# Designing a minibinder against integration host factor

The target was integration host factor from Streptacidiphilus, possibly a single domain of it, and the binder was a minibinder of 82 residues. All structures and binding outcomes here were predicted from models of the complex, and none was measured.

Target sequence: MDRHFLHKRRPHPGRPDDADAGERARVLAELADGRALADVLDHEHAVVDAMPVRELLEALPGVDKIHAAQLTHALGIAERRTAGGLSDRQRQRLREAFPPPAAA

Starting design: QSEIKEIEYPLNNSNEEWEKIFAKFKEEMEKELGIDYSKVREVARYPNFRALRYEEDGVLYRLSLLKLDGRVILGYYREDLQ

The predicted pose of the binder on its target:
């Protein structure tokens, strides 16, 4: 099943973004609904690798733009660093701050 | 004041760790800024991260505490609201 789609190569004027924009919005909505950031980083590479880490952090419940900036500064993550651009150390620091739901 | 402070704090002392962190943070905020810490609200709570807010007289203070690599980093950010 192709999902589609027929006319992805000539986007209509009412479709400024491809599926990438829709998938980013889905991931942000899932984070806002409580999905663990670590799970997103581990399982959504095709979507989040091009997304700024600050944008992902801003989606977390209770974390606004300033809290996200404080987090990236404290974690040593550049303001425009994308999730795909994270070093192994930066990625591990994010997992430590926002671990997956504990099995208990 | 837009600054991040770093305090080294052992991770294996969970409940005492957070209470000691808050007590020190409260002391610093009250001493230097005259902020009434009883008006500070916790707006995010994660196992290793706390986000707090305090708003007074058109100024918003965003405060953060992050446990990382066996230490705690205190964040303090003042923003003038329009």
């Amino acid at each position: 099943m192709d999902r589609h789609f027929l006319h992805k190569r000539r986007p209509h004027p009412g479709r400024p973004d491809d599926a990438d924009a829709g998938e980013r919005a889905r991931v942000l909505a899932e984070l806002a609904d409580g999905r663990a950031l670590a799970d997103v980083l581990d399982h959504e590479h095709a979507v989040v690798d091009a997304m700024p880490v600050r944008e992902l952090l801003e989606a977390l419940p209770g974390v606004d733009k300033i809290h996200a900036a404080q987090l990236t500064h404290a974690l040593g993550i550049a303001e425009r660093r994308t999730a795909g651009g994270l070093s192994d150390r930066q990625r591990q620091r994010l997992r430590e701050a926002f671990p997956p739901p504990a099995a208990a | 004041q837009s600054e991040i402070k770093e305090i080294e704090y052992p991770l294996n002392n969970s409940n005492e760790e957070w209470e000691k962190i808050f007590a020190k943070f409260k002391e610093e905020m009250e001493k230097e800024l005259g902020i009434d810490y009883s008006k500070v609200r916790e707006v995010a709570r994660y196992p290793n991260f706390r986000a707090l807010r305090y708003e007074e007289d058109g100024v918003l203070y965003r405060l953060s505490l992050l446990k990382l690599d066996g230490r705690v980093i205190l964040g303090y950010y003042r923003e003038d609201l329009q």

The starting design laid its strands across a largely helical surface. Binder Arg62 and Ser64 met the helix carrying target His67 and Gln70, while binder Leu66 and Leu68 covered target Leu75. Binder Tyr46 and Phe49 rested on target Phe98, and binder Asp69 formed salt bridges with target Arg89 and Arg93. This design served as the current lead, the reference for each round, until something surpassed it.

## The central strands and the surface around target Phe98

Round 1 changed binder arginine 62 and leucine 66 to tyrosine. Binding to the target was predicted to be severely impaired. Arg62 had formed a salt bridge with target Asp64, which neutral tyrosine could only pack against. Tyr66 gained a hydrogen bond to the backbone of target Leu71 but left target Leu75. Either the lost charge pair or the altered hydrophobic fit could have been responsible.

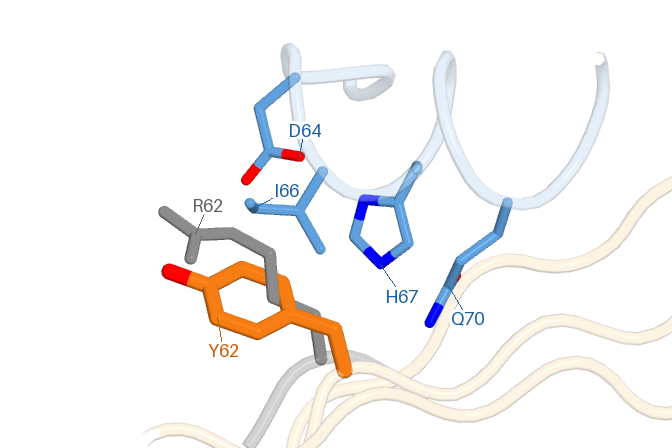
Binder arginine 62 to tyrosine beside target Asp64, Ile66, His67 and Gln70, with the old side chain gray, the new one orange and target residues blue. Only one of the repeated predictions is pictured each time, with dashes for its possible hydrogen bonds; some don't hold up in repeat predictions, and the text doesn't count them.

Round 2 combined binder tyrosine 46 to tryptophan, phenylalanine 49 to isoleucine, arginine 53 to leucine and tyrosine 77 to phenylalanine. These substitutions sharply reduced predicted affinity. The model could not place the binder reliably, so no new contacts could be read. Both aromatic residues on target Phe98 had changed, a plausible but unisolated cause.

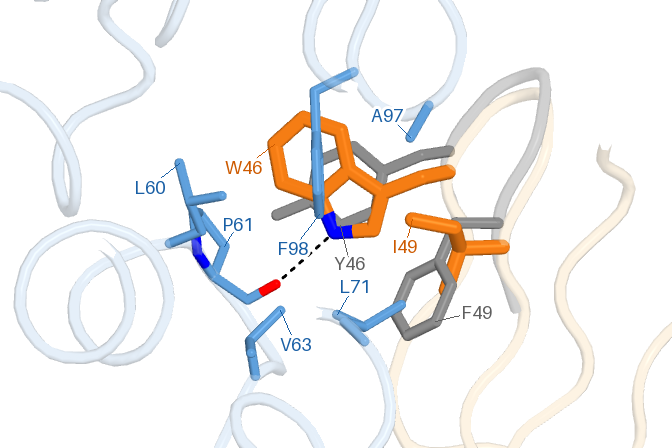
Binder tyrosine 46 to tryptophan and phenylalanine 49 to isoleucine near target Pro61, Leu71 and Phe98.

Round 3 examined binder tyrosine 46 to tryptophan with leucine 63 to lysine. Modelled binding was greatly diminished. Tryptophan kept tyrosine's hydrogen bond to the target Pro61 backbone and its packing on target Phe98, adding target Leu60. However, the backbone of binder residues 52 and 62 lost hydrogen bonds to target His67 and Gln70. The larger ring or the new charge on strand 4 may have shifted the sheet.

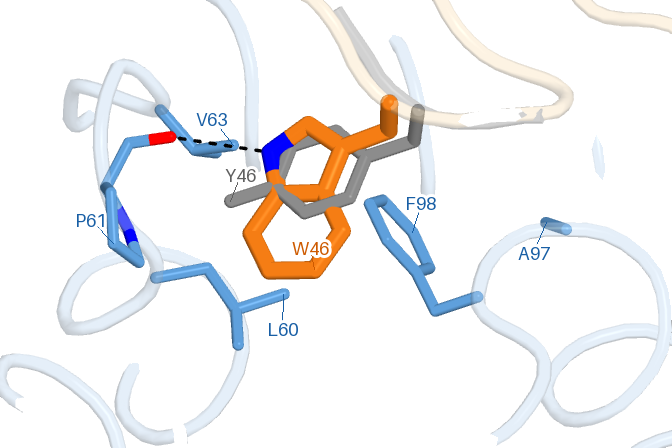
Binder tyrosine 46 to tryptophan among target Leu60, Pro61 and Phe98.

In round 4, binding under binder tyrosine 46 to isoleucine alone was predicted to be heavily impaired. Isoleucine packed on target Leu60 and Phe98, but its side chain could not donate a hydrogen bond to the target Pro61 backbone. Hydrophobicity alone was apparently insufficient at this strand 2 position.

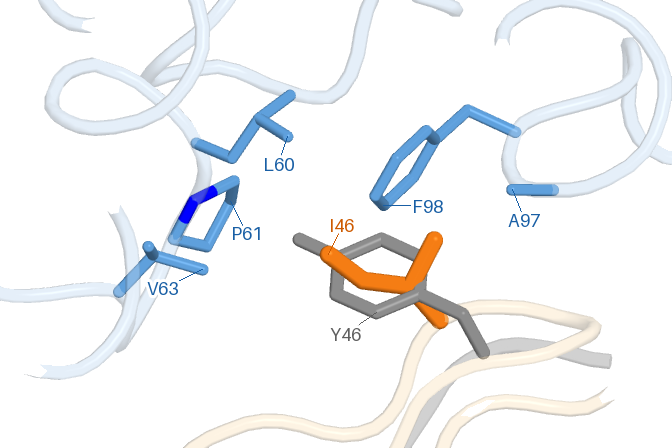
Binder tyrosine 46 to isoleucine near target Leu60, Pro61 and Phe98.

Round 5 changed binder alanine 44 to asparagine, arginine 53 to tyrosine, lysine 67 to glycine and isoleucine 73 to threonine. The set reduced predicted affinity. Tyr53 gained hydrogen bonds to target Asp64 and His67, but Asn44 left target Gly62, Thr73 only grazed target Ala74, and the binder Leu52 backbone lost its bond to target His67. The new polar contacts seemingly did not repay those losses.

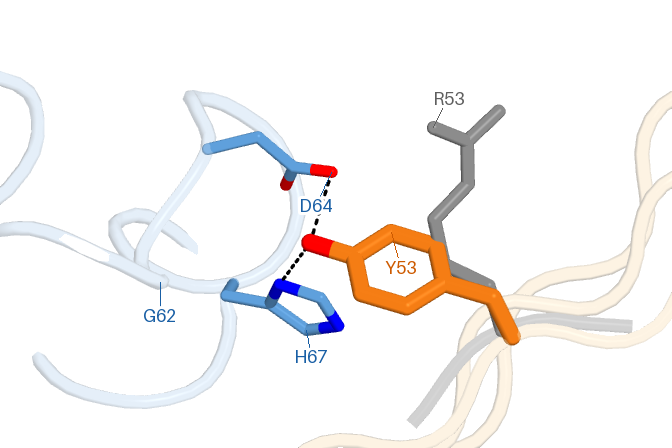
Binder arginine 53 to tyrosine beside target Gly62, Asp64 and His67.

Round 6 examined binder tyrosine 46 to arginine. Computed binding was diminished, though less than with isoleucine. Arginine retained the bond to the target Pro61 backbone and the packing on target Phe98, while binder Ile4 slipped off target Gln70. A hydrogen bond donor thus seemed only part of the requirement, with tyrosine's rigid, uncharged ring probably fitting better.

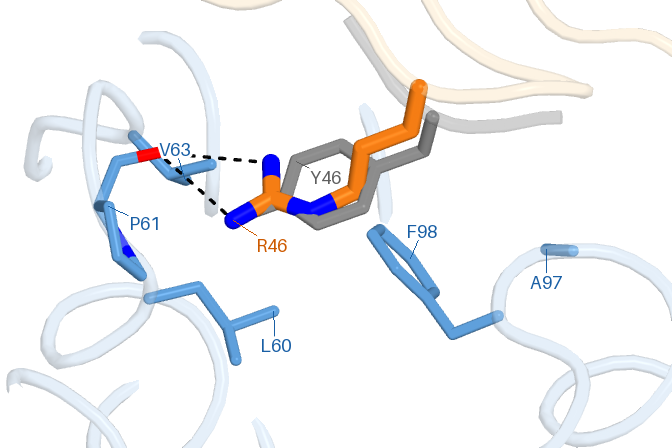
Binder tyrosine 46 to arginine near target Pro61 and Phe98.

In round 7, binding under binder phenylalanine 49 to leucine was predicted to be severely impaired. From strand 3, phenylalanine had contacted both target Leu71 and Phe98. With leucine, no dependable binding arrangement emerged, suggesting that this hydrophobic patch called for a broad aromatic ring.

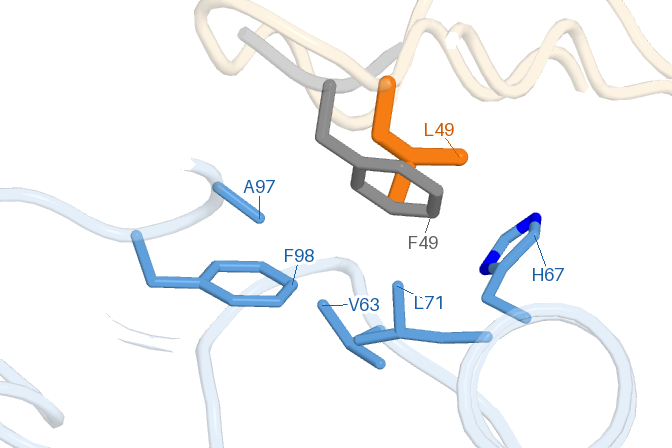
Binder phenylalanine 49 to leucine near target Leu71 and Phe98.

Round 8 joined binder phenylalanine 49 to leucine with arginine 53 to lysine, serine 64 to asparagine and tyrosine 76 to isoleucine. The substitutions greatly reduced predicted affinity. This time Leu49 did reach target Leu71 and Phe98, Lys53 paired with target Asp64, and Asn64 kept serine's hydrogen bond to target Gln70. These contacts did not explain the drop, though leucine may have filled the space less completely.

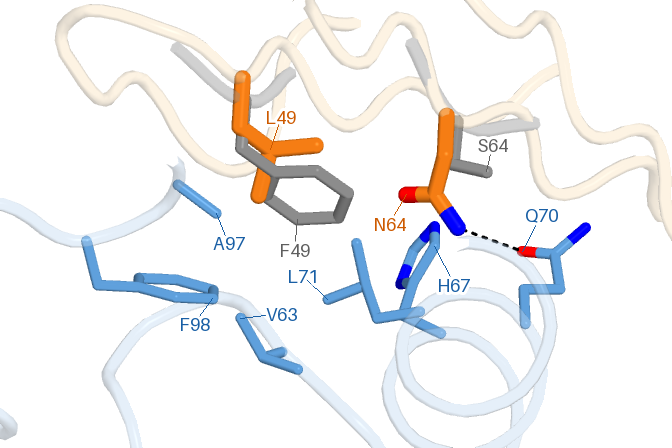
Binder phenylalanine 49 to leucine and serine 64 to asparagine near target Gln70, Leu71 and Phe98.

## Strand 4 and the helix bearing target His67 and His73

Round 9 examined binder tyrosine 61 to tryptophan. Predicted binding was enhanced, and this design became the current lead. Neither side chain held a lasting contact with the target, so the interface offered no explanation. The larger ring might have steadied strand 4 within the binder.

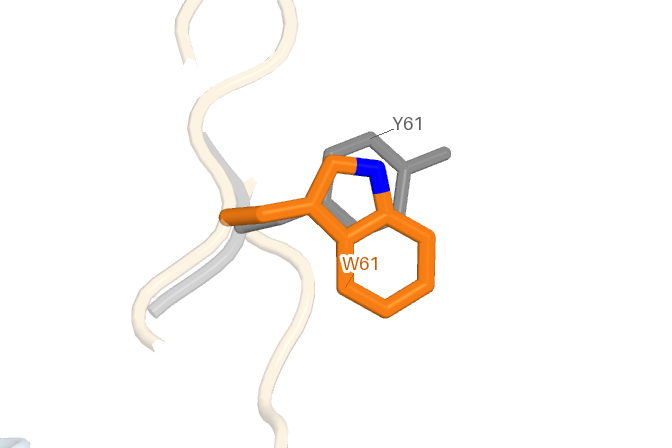
Binder tyrosine 61 to tryptophan, with no target residue near enough to be drawn.

Round 10 changed binder isoleucine 4 to methionine, glutamate 6 to phenylalanine, leucine 52 to phenylalanine and glutamate 79 to glutamine. Binding was predicted to be improved, and all four mutations were carried forward. On strand 1, Phe6 gave up glutamate's hydrogen bond to target His73 and packed on target Gln70 and His73. Met4 still lay on target Ala69 and Gln70, Phe52 kept the backbone bond to target His67, and Gln79 stayed off the interface. An aromatic face may suit histidine, but no mutation could be credited individually.

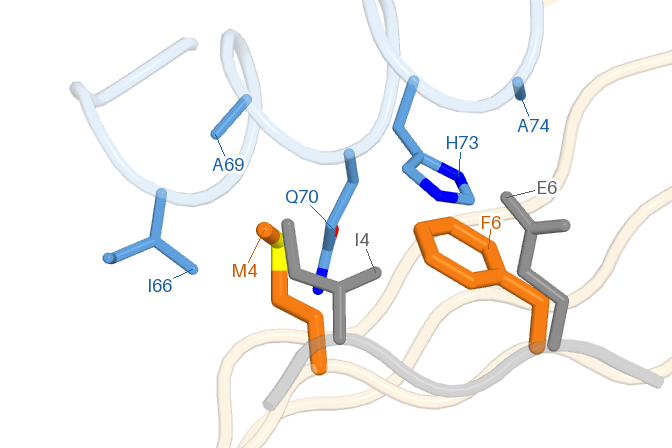
Binder glutamate 6 to phenylalanine and isoleucine 4 to methionine beside target Ala69, Gln70 and His73.

In round 11, the binder substitutions valine 43 to glutamine and alanine 51 to tyrosine sharply reduced predicted affinity. Gln43 contacted target His67 where valine had touched target Gly62. Tyr51 added a hydrogen bond to that histidine, while the binder Phe52 backbone lost its own. Larger side chains may have crowded a spot where the sheet approached the helix closely.

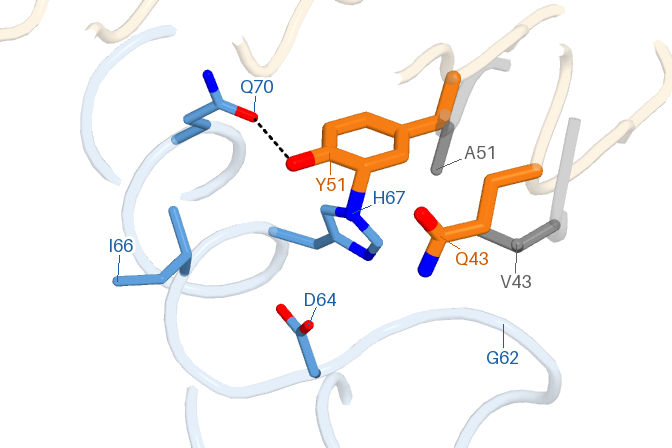
Binder alanine 51 to tyrosine and valine 43 to glutamine around target Gly62 and His67.

## The loop facing target Ala97 and the neighbouring strands

Round 12 examined binder proline 47 to alanine with asparagine 48 to histidine. Modelled binding was enhanced, giving a new current lead. Both loop residues now made backbone-to-backbone hydrogen bonds with target Ala97. Ala47 still touched target Pro99, and His48 packed on target Glu96 in place of asparagine's bond to its backbone. Proline lacks an amide hydrogen and restricts the chain, so its removal may have helped, although the mutations were not separated.

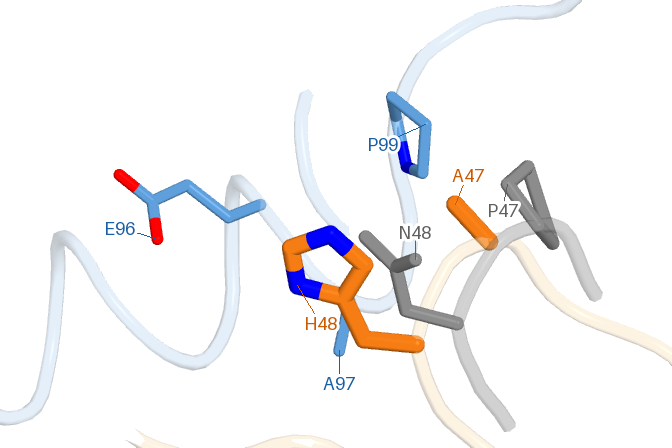
Binder asparagine 48 to histidine and proline 47 to alanine beside target Glu96, Ala97 and Pro99.

Round 13 changed binder phenylalanine 6 and alanine 47 to tryptophan. Binding was predicted to be impaired. Trp6 added a hydrogen bond to target His73, and Trp47 kept alanine's contacts with target Ala97 and Pro99. No lost contact accounted for the result, and the extra bulk may simply have fitted less well.

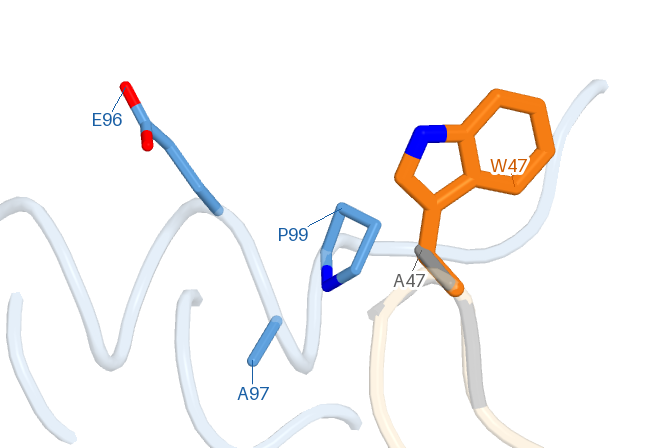
Binder alanine 47 to tryptophan near target Glu96, Ala97 and Pro99.

In round 14, the binder substitutions arginine 53 to lysine and glutamate 56 to aspartate were roughly neutral for predicted affinity, and the current lead stayed. Lysine preserved the salt bridge that Arg53 by then made with target Asp64, and also touched target His67. Position 56 remained away from the target. Both mutations conserved charge, which probably explained the tolerance.

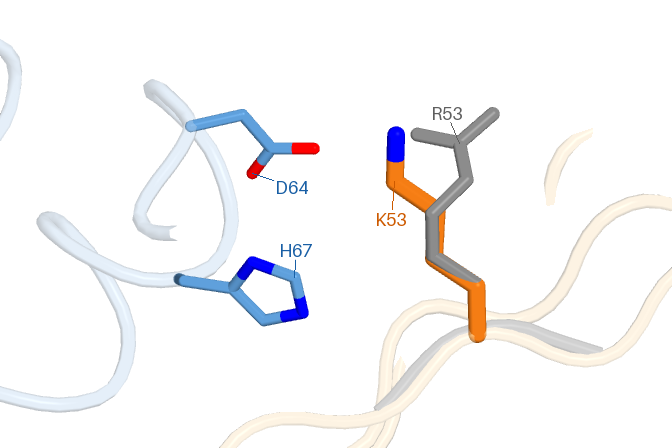
Binder arginine 53 to lysine beside target Asp64 and His67.

## The target Gly62 loop and strand 5

Round 15 examined binder methionine 4 to alanine, alanine 44 to leucine, tyrosine 46 to methionine and tyrosine 76 to glutamate. Computed binding was greatly diminished, and the binder's placement became uncertain. Methionine offered neither the ring nor the hydroxyl with which Tyr46 had engaged target Phe98 and Pro61, but the other mutations could also have contributed.

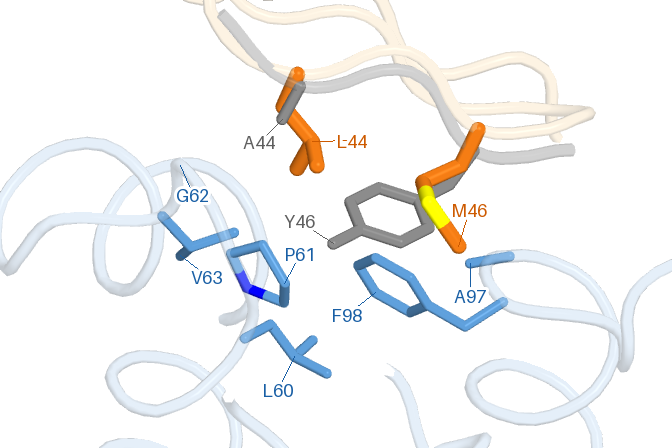
Binder tyrosine 46 to methionine and alanine 44 to leucine near target Pro61, Gly62 and Phe98.

In round 16, binding under binder tyrosine 46 to glutamine and phenylalanine 49 to alanine was predicted to be severely impaired. Again the model found no trustworthy arrangement. Removing both rings presumably left target Leu71 and Phe98 poorly covered, consistent with the single mutations at these positions.

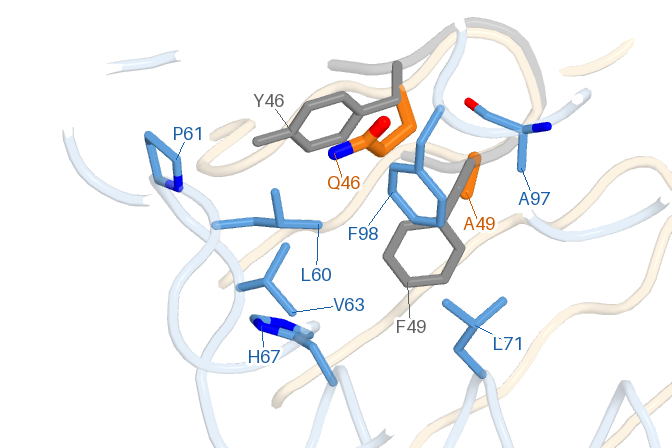
Binder tyrosine 46 to glutamine and phenylalanine 49 to alanine, laid onto the earlier design's pose near target Pro61, Leu71 and Phe98.

In round 17, the binder substitutions alanine 44 to leucine and tyrosine 77 to phenylalanine greatly reduced predicted affinity. Phe77 still packed on target Ile66, and Leu44 reached beyond target Gly62 to Val63. Meanwhile, binder Ala47 and His48 both lost their backbone bonds to target Ala97. Leucine may have levered the adjoining loop away, though the missing hydroxyl at 77 could not be excluded.

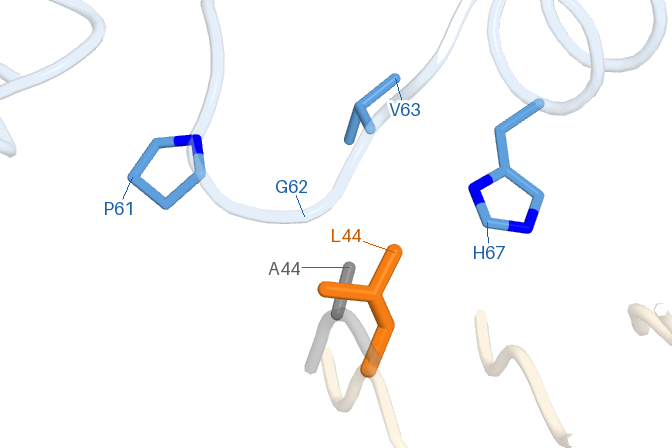
Binder alanine 44 to leucine beside target Gly62 and Val63.

Round 18 examined binder glycine 75 to tryptophan. Predicted binding was strongly diminished. Glycine on strand 5 had scarcely reached target Gln70, whereas tryptophan packed on target Gln70, His73 and Ala74. In exchange, binder Met4 left target Ala69, binder Phe6 left target Gln70, and the binder Leu63 backbone lost a bond to target His67. The ring probably acted as a wedge between sheet and helix.

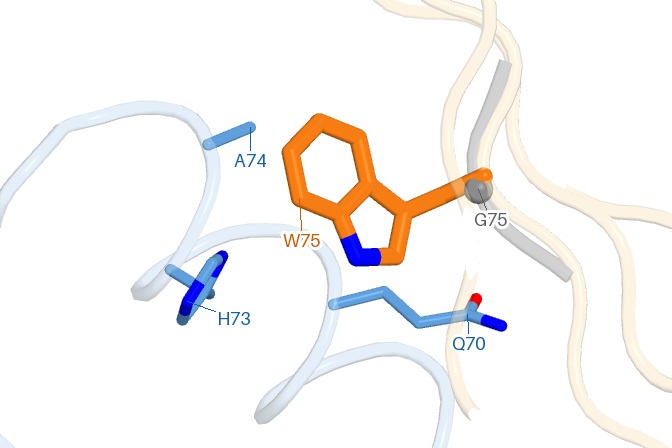
Binder glycine 75 to tryptophan against target Gln70, His73 and Ala74.

## What the target asked of a binder

The best design overall came from round 12 and carried the mutations of rounds 9, 10 and 12. Its interface was modelled with confidence, and it was predicted to bind far better than the start.

Final design: QSEMKFIEYPLNNSNEEWEKIFAKFKEEMEKELGIDYSKVREVARYAHFRAFRYEEDGVLWRLSLLKLDGRVILGYYRQDLQ

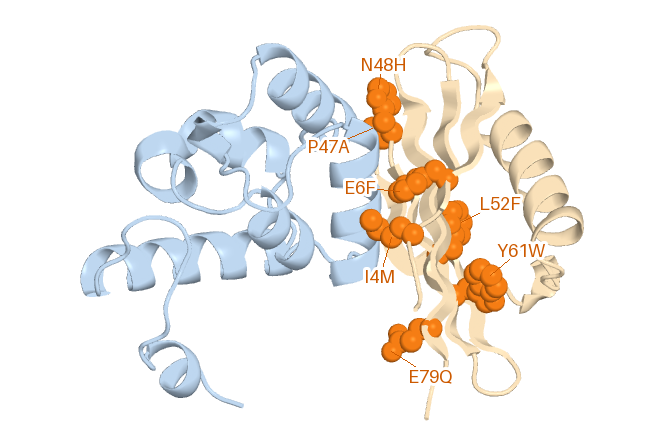
The whole final complex, with the target pale blue, the binder pale orange and side chains that differ from the start as orange spheres.

The predictions most clearly favored two binder aromatics: Tyr46, packing on target Phe98 while bonding to the target Pro61 backbone, and Phe49, covering target Leu71 and Phe98. Every design that replaced either fared worse.

Along the helix, they favored keeping binder Arg62 by target Asp64 and binder Leu66 on target Leu71 and Leu75, a pair tested only together. Either arginine or lysine served at binder position 53. Binder Asp69 paired with target Arg89 and Arg93 but was never varied. At the margins, the predictions favored binder Ala47 with His48, the group including Met4 and Phe6, and Trp61 outside the interface.

They disfavored bulk at binder position 75 and, on evidence from combined mutations, at 44 and 51. Added side-chain contacts were repeatedly a poor trade when backbone hydrogen bonds to target His67 or Ala97 were lost.